Reading a designed binder against an L,D-transpeptidase domain, one variant at a time

The target is an L,D-transpeptidase (L,D-TPase) catalytic domain-containing protein from Bacillota, a family of enzymes that cross-link the bacterial cell wall. The binder is a minibinder of 83 residues. Every structure and every binding effect described here is a computer prediction, and nothing has been measured.

Target sequence: MHSFPNPGTGEDKIIINKSTNTLYFYRVGELYKTYPVATGKEPQYTPEGSFKIANKVEDYGDELKEQLGKCWMGLSVPYEKDNRADSDDRAPLGKKYGIHGTNEPDSIGRHVSGGCIRMNNEQAVELFTLVDVGTPVEIR
Starting binder sequence: MSKEYPMVQLMAYDPEDGDYAVFDLKPEDEDKLWDDYTEEEKEEMYEKAREFAKELKEEGYTRVEAFLLLGADGTYTAEQIEV

Structure prediction before any mutation:
């Protein structure tokens, strides 16, 4: 018996569940894709809340292509929700949260990132084609 | 009508985290099209990217890269800035 989150809406939406490291993409209120992800190594590194896809970027070049899956889906996490470690000054330097690929496929399903949501590269590219700027993203 | 706005993004490896970090640098005038920038204004944007990249290297980040992002409505393509 498997369950998945109720989107609470008839629109497109992403729900990320940190405890199960699972990303759910809903198209017009119906579950369309489910992806395994990696999230922050400490619970506070990946903030919970209701956000949006803030920007989408592609064509970074070959080296980042291998590390980020050729694309970046930025999240609208406000500064006050950035609770990553102070020793690296992330908030003052304007570090961003995003959904992207990885060159560490063994990390998927684990709590190991610096705060971003990692996906397998091919799955990140697929999600990139499915979402628009402004797509709601809920992190639980 | 296709309009392109610039933004700068940097990426760098954070050895304390063991992960990449991403930084956005927005221009002062977010409503100015890239085509309306003078060459001097473009160079100023590149220099700000290089200054930020230098700051990241001094903070201990490695593999620092900078990108000019061109696009509209939050969707961009990237073009590398040498840093």

The site on the target has three kinds of surface. One is an exposed strand, Ala54 to Glu58, whose backbone can pair with a strand of the binder. Next to it is a greasy patch made by Tyr60, Leu64, Leu68 and Trp72. Around these lie charged residues: Lys41, Lys95, Lys96, Arg84, Arg90 and Arg118 are positive, while Glu63, Glu66, Asp86 and Asp88 are negative. The starting binder lays its fourth strand along the target's exposed strand and its second strand near Lys95 and Lys96. Each variant below is made from the running best, meaning the best design so far.

D17Q with Y61E: keep or toss, binding-wise? In the binder, Asp17 sits in a loop, where its backbone hydrogen-bonds to the target's Lys41 and its side chain forms salt bridges with the target's Lys41 and Arg90. Tyr61, in another loop, rests against the target's Lys95. Toss; binding is predicted to worsen greatly, and the starting design stays the running best. Gln17 keeps only a backbone pairing with the target's Gly114, and Glu61 finds no steady partner. An uncharged glutamine cannot replace the salt bridges, but the whole pose also moves, so the blame cannot be assigned to either mutation.

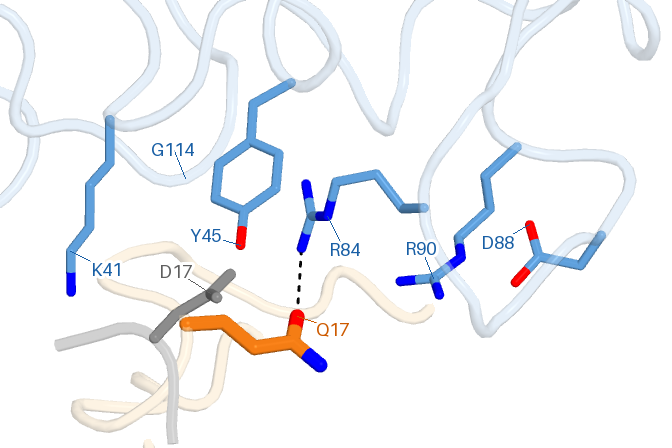
Close-up of D17Q, with the old side chain in gray, the new one in orange and target residues including Lys41, Arg84, Arg90 and Gly114 in blue. Dashes in these pictures mark polar contacts in a single prediction; the description keeps to bonds found in a majority of the models.

If the L69N and A78K variant were made, would it lose grip on the target? Leu69, on the binder's third strand, covers the target's Val57. Ala78, on the fourth strand, lies against the target's Tyr60 and pairs through its backbone with the target's Glu58. Yes, its grip is predicted to loosen greatly, and the running best is unchanged. The model no longer settles on a reliable pose, so there are no new contacts to read. One likely factor is that polar asparagine is a poor match for greasy Val57, though A78K may matter as much.

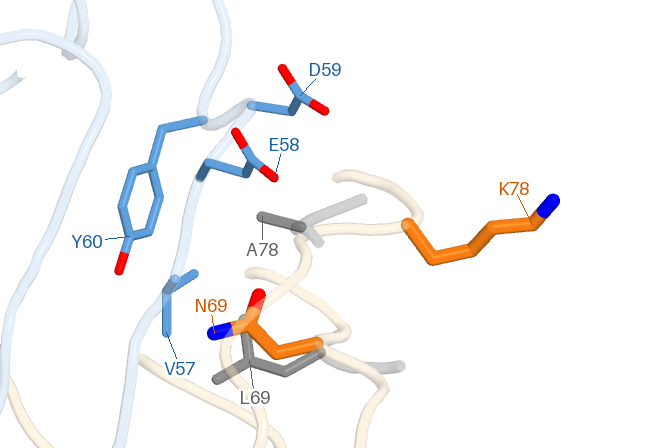
Close-up of A78K and L69N, laid onto the earlier design's pose, near the target's Val57, Glu58, Asp59 and Tyr60.

In a hypothetical where the running best acquires M11S and D24E, which direction would binding move? Met11, on the first strand, covers the target's Tyr60, Leu64 and Leu68. Asp24, on the second strand, hydrogen-bonds to the target's Asn55 and lies against its Lys96. Upward, by prediction; this variant becomes the running best. Ser11 gives up the greasy contacts for a hydrogen bond to the target's Gln67, while Glu24 keeps both of Asp24's contacts. The binder's Glu65 also no longer sits close to the target's like-charged Glu63, which may help. The two mutations' shares cannot be separated.

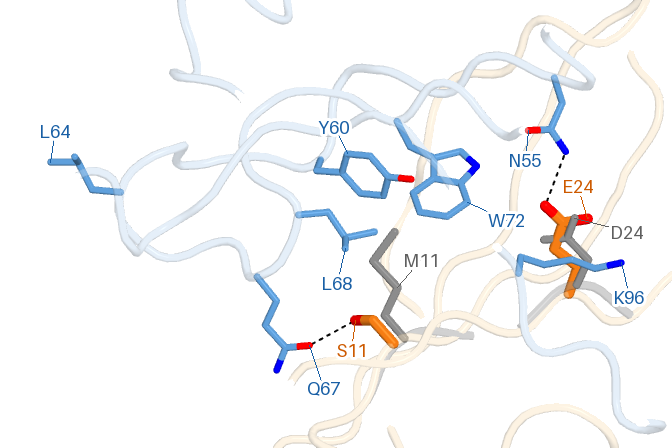
Close-up of D24E and M11S, with target residues including Asn55, Leu64, Gln67 and Lys96.

D17E with V22T: keep or toss? Asp17 now makes its salt bridge with the target's Lys95 and keeps its backbone hydrogen bond to Lys41. Val22, on the second strand, covers the target's Leu68 and Trp72 and pairs through its backbone with Lys96. Toss; predicted binding worsens greatly, and the running best stands. Glu17 reaches the target's Arg84 and Ala85 but comes close to Asp86, another negative charge. Thr22 still covers Leu68 and Trp72, yet the backbone pairing with Lys96 is gone. Repulsion between Glu17 and Asp86 is a plausible part of the cost.

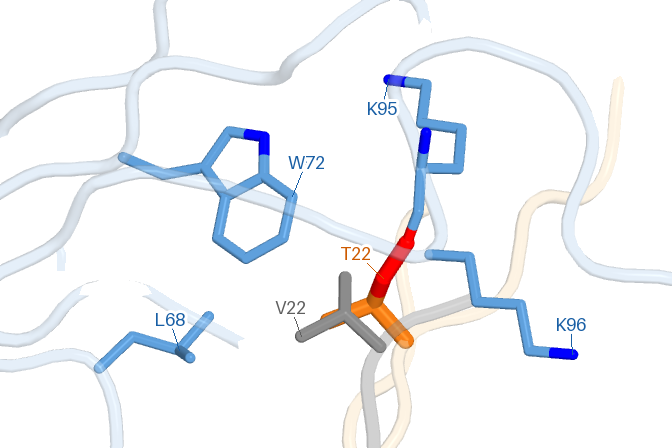
Close-up of V22T, with the target's Leu68, Trp72, Lys95 and Lys96.

If the E65H and G74I variant were made, would it lose grip? Glu65, on the third strand, leans on the target's Gln67. Gly74, in a loop, pairs through its backbone with the target's Lys56. No, its predicted grip stays about the same, and the running best is kept. His65 hydrogen-bonds to Gln67, and Ile74 keeps the backbone pairing while adding contact with the target's Asn55 and Val133. The contacts do not explain why these additions bring no predicted gain.

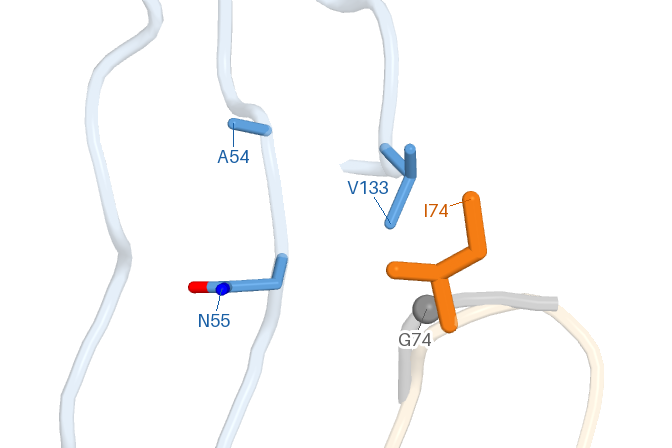
Close-up of G74I, with the target's Ala54, Asn55 and Val133.

Suppose the running best acquires E16Q and D73S: which way would binding move? Both are loop residues. Glu16 has no steady partner on the target, and Asp73 only grazes the target's Val133. Probably nowhere; predicted binding stays flat, and the running best is unchanged. Gln16 brushes the target's Lys41, and Ser73 grazes Val133 as before. Neither position seems to carry much of the interface here, so there is little to lose.

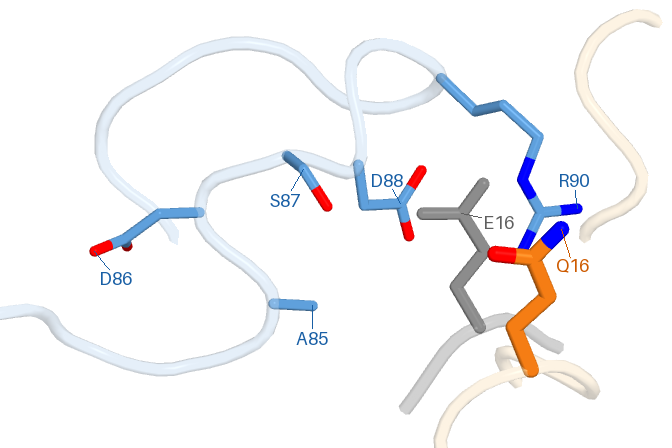
Close-up of E16Q, with target residues including Ala85, Asp86, Asp88 and Arg90.

Q9I with T77R: keep or toss? Gln9, on the first strand, both hydrogen-bonds to the target's Tyr60 and lies against it. Thr77, on the fourth strand, touches the target's Asp59. Toss; binding is predicted to worsen greatly, and the running best remains. Ile9 has no steady contact. Arg77 moves onto Tyr60, while the binder's Phe67 and Ala78 lose their hold on that same ring. Isoleucine's side chain cannot hydrogen-bond, which probably hurts, but T77R may also contribute.

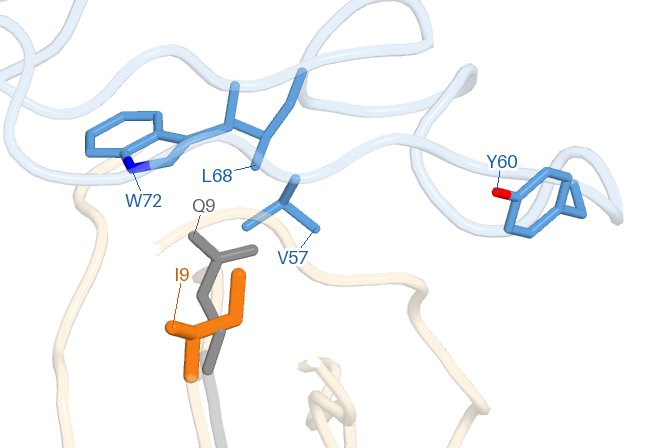
Close-up of Q9I, with the target's Val57, Tyr60, Leu68 and Trp72.

Would a variant carrying Q9S and E59S lose its grip? Gln9 has the same double contact with the target's Tyr60. Glu59, on the binder's first helix, lies against the target's Arg90. Yes, its grip is predicted to loosen greatly, and the running best stays. The model finds no dependable pose. Serine is polar like glutamine but much shorter, so it may not reach Tyr60 in the same way; the loss of Glu59's charge is an equally open explanation.

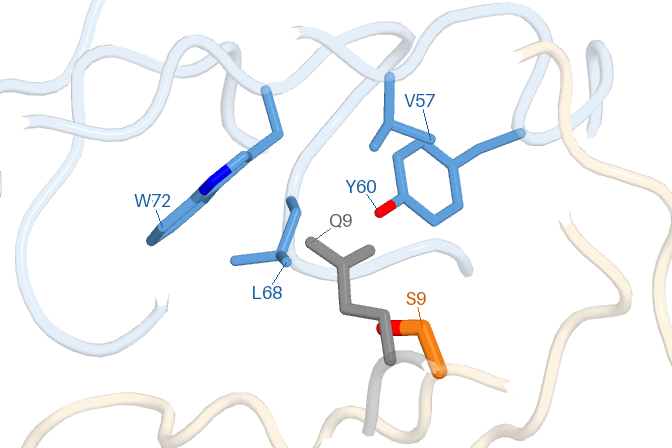
Close-up of Q9S, with the target's Val57, Tyr60, Leu68 and Trp72.

If D19W and T77K entered the running best, which direction would binding take? Asp19, on the second strand, is busy: it touches the target's Ser113 and Gly114, its side chain hydrogen-bonds to Gly114's backbone, and it forms a salt bridge with Arg118. Thr77 touches the target's Asp59. Downward, and by a large predicted margin; the running best holds. Trp19 keeps only contact with Gly114. Lys77 does gain a salt bridge with Asp59, but the pose shifts and backbone hydrogen bonds to the target's Lys41 and Lys96 disappear. Uncharged tryptophan cannot pair with Arg118, a likely part of the loss.

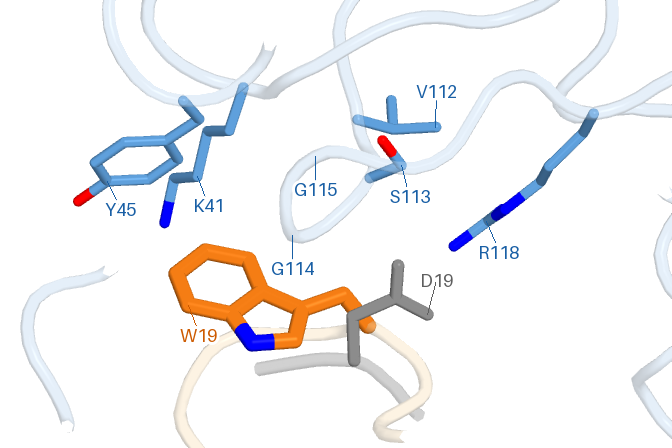
Close-up of D19W, with target residues including Lys41, Ser113, Gly114 and Arg118.

A12S with D19G: keep or toss? Ala12, on the first strand, only grazes the target's Gln67. Asp19 holds Ser113, Gly114 and Arg118 as just described. Toss; predicted binding worsens greatly, with no change to the running best. Ser12 touches nothing steadily, and Gly19 merely grazes the target's Gly114. The pose shifts, and Ser11 loses its hydrogen bond to Gln67. Glycine has no side chain with which to replace aspartate's hydrogen bond or salt bridge, which probably matters, though A12S is not cleared.

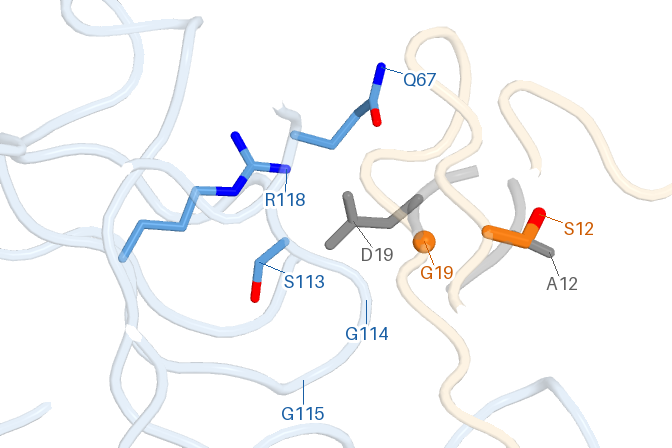
Close-up of D19G and A12S, with target residues including Gln67, Ser113, Gly114 and Arg118.

Does the A12D and E65Y variant lose grip on the target? Ala12 and Glu65 both meet the target's Gln67, the first faintly, the second more firmly. Yes, a large loosening is predicted, and the running best is kept. Asp12 has no steady partner, and Tyr65 turns to the target's Leu64. The pose shifts: Ser11 loses Gln67 and Asp17 loses its backbone hydrogen bond to Lys41, although Glu24 gains a salt bridge with the target's Lys95. The contacts do not show which mutation sets off the shift.

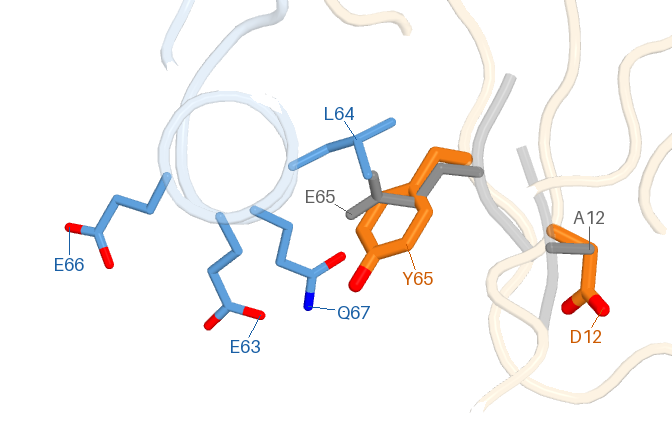
Close-up of E65Y and A12D, with the target's Glu63, Leu64, Glu66 and Gln67.

Picture the running best with V22P and F67D: where would binding go? Val22 covers the target's Leu68 and Trp72 and pairs with Lys96 through its backbone. Phe67, on the third strand, lies against the target's Tyr60. Downward, with a large predicted loss; the running best stays. No trustworthy pose emerges. Proline generally fits poorly in a paired strand, which may be one cause, while F67D also swaps an aromatic ring for a charge.

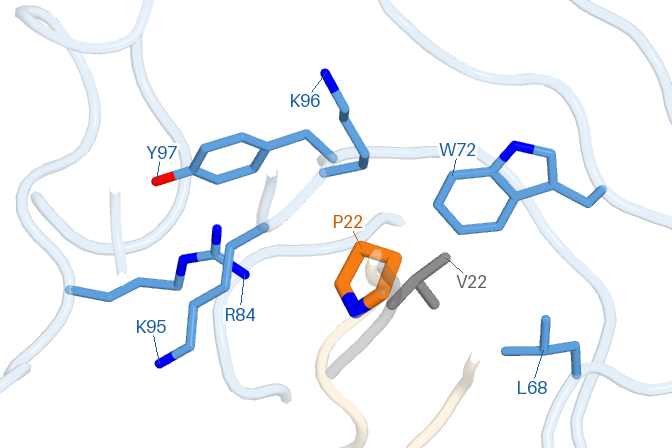
Close-up of V22P, laid onto the earlier design's pose, with target residues including Leu68, Trp72, Lys95 and Lys96.

A12Q with D17W: keep or toss? Ala12 grazes the target's Gln67, while Asp17 holds Lys41 through its backbone and Lys95 through a salt bridge. Toss; binding is predicted to worsen greatly, and the running best is untouched. Trp17 does find the target's Tyr45 and Arg84, but Gln12 finds nothing steady. The pose shifts, costing Ser11 its bond to Gln67 and Val22 its backbone pairing with Lys96. Tryptophan's bulk may force some of this movement, though A12Q could share in it.

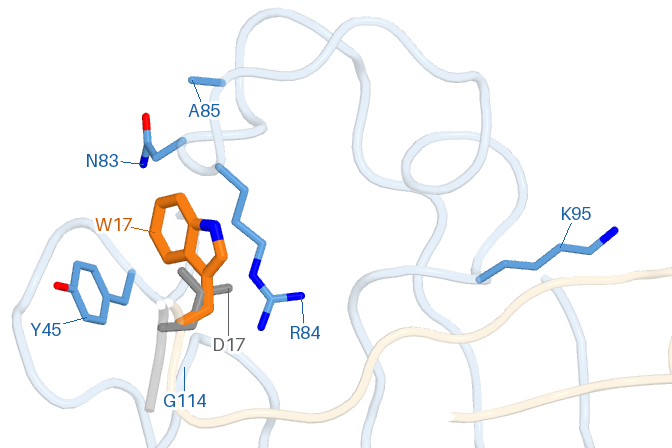
Close-up of D17W, with target residues including Tyr45, Arg84, Lys95 and Gly114.

Would the running best lose grip with D17L and G74L? Asp17 has the same two links, to the target's Lys41 and Lys95. Gly74 offers only its backbone pairing with the target's Lys56. No, its grip is predicted to tighten, and this variant becomes the running best. Leu17 gives up the salt bridge but keeps the backbone hydrogen bond to Lys41 and covers the target's Tyr45, Arg84 and Gly114. Leu74 keeps its pairing and adds contact with Asn55 and Val133. The added greasy contact probably outweighs the lost charge pair, but the two leucines arrive together and their shares are unknown.

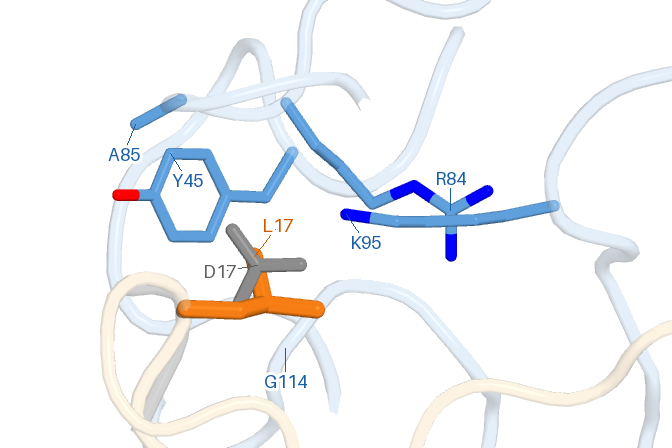
Close-up of D17L, with target residues including Tyr45, Arg84, Lys95 and Gly114.

Now give the running best E16D and L69F: which direction does binding move? Glu16 now lies against the target's Asp86, and Leu69 covers Val57. Downward, with a large predicted loss; the running best stays. Asp16 has no steady contact. Phe69 touches both Val57 and Tyr60, but Gln9 no longer lies against Tyr60, and Asp14 loses its salt bridge with the target's Lys95. The larger phenylalanine may crowd Gln9 at Tyr60, though E16D is a possible contributor.

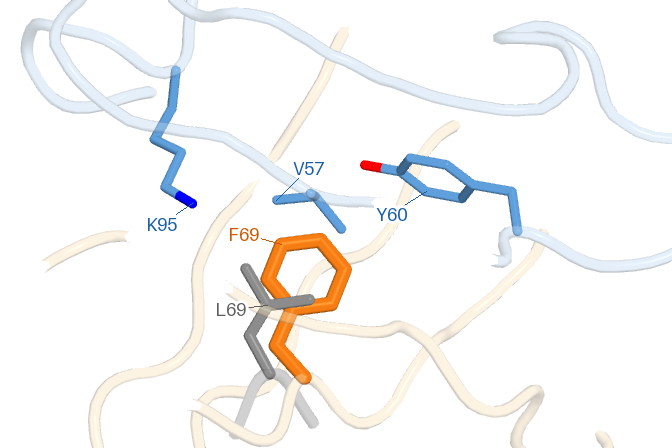
Close-up of L69F, with the target's Val57, Tyr60 and Lys95.

E65R with T75V: keep or toss? Glu65 leans on the target's Gln67, and Thr75, on the fourth strand, grazes Lys56 and Val133. Toss; predicted binding worsens, and the running best is retained. Arg65 forms a salt bridge with the target's Glu66, and Val75 presses on Lys56. Yet Asp14 loses its salt bridge with Lys95, and Val22 loses its backbone pairing with Lys96. The new contacts seem not to repay those losses.

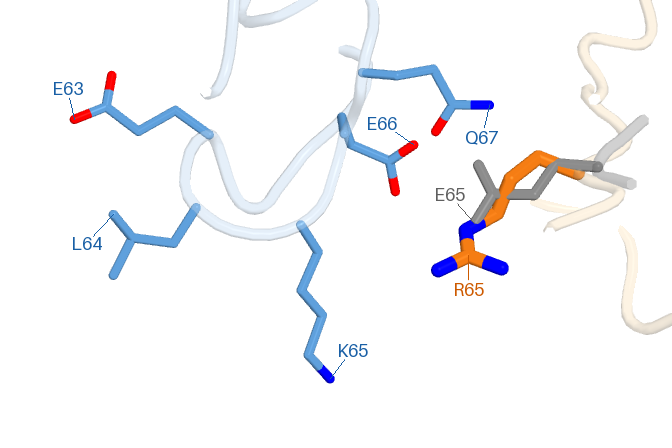
Close-up of E65R, with target residues including Glu63, Leu64, Glu66 and Gln67.

If E65R came with K48A instead, would the grip loosen? Glu65 is again leaning on the target's Gln67, while Lys48, on the first helix, has no steady contact. No, predicted grip stays about the same, and the running best is kept. Arg65 now only grazes the target's Glu63 and Gln67, Ala48 touches nothing, and Glu59 loses its salt bridge with Arg90. Since E65R is tolerated here, it is less likely to explain the previous loss by itself.

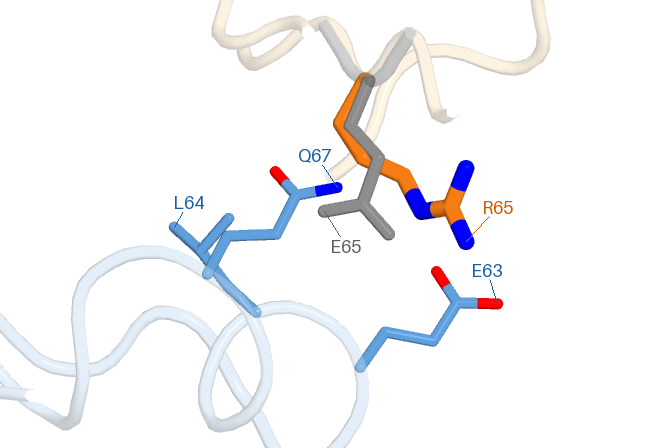
Close-up of E65R, with the target's Glu63, Leu64 and Gln67.

The overall best is therefore the variant with D17L and G74L, built on M11S and D24E. It is predicted to bind far better than the starting design, with a confidently modelled interface.

Final binder sequence: MSKEYPMVQLSAYDPELGDYAVFELKPEDEDKLWDDYTEEEKEEMYEKAREFAKELKEEGYTRVEAFLLLGADLTYTAEQIEV

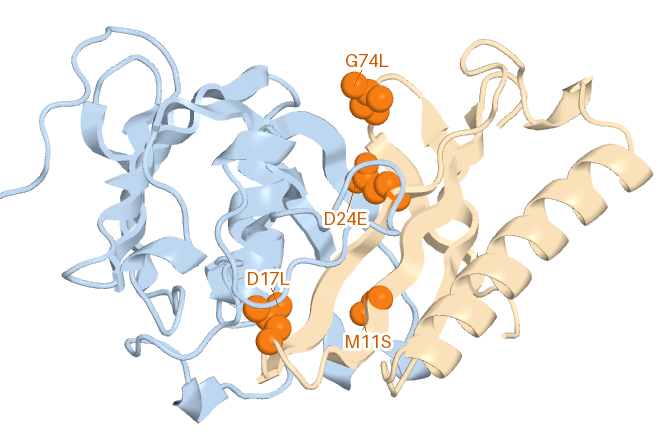
The whole final complex, target in pale blue and binder in pale orange, with the side chains that differ from the start shown as orange spheres.

What does this target want from a binder? The predictions favor a polar side chain long enough to hydrogen-bond to Tyr60 at position 9, where glutamine outdoes isoleucine and serine. They favor aspartate at 19, facing Gly114 and Arg118, and valine at 22, over Leu68 and Trp72. Leucine suits 69, against Val57, better than asparagine or phenylalanine. All these replacements were tested alongside other mutations, so the lessons are strong hints, not proofs.

At 17, the predictions favor medium-sized, greasy leucine over aspartate, with glutamine, glutamate and tryptophan faring badly in their pairings. Serine at 11, glutamate at 24 and leucine at 74 belong to the best design, though none was isolated. Acids at 14 and 59 suit Lys95 and Arg90. Position 65 tolerates histidine and, in one pairing, arginine.

What to avoid, on these predictions, is extra negative charge near Asp86, proline in the second strand, and changes at Ala12, which always coincided with a shifted pose. A new contact is worth little if the backbone pairings with Lys56, Glu58 and Lys96 are lost in exchange.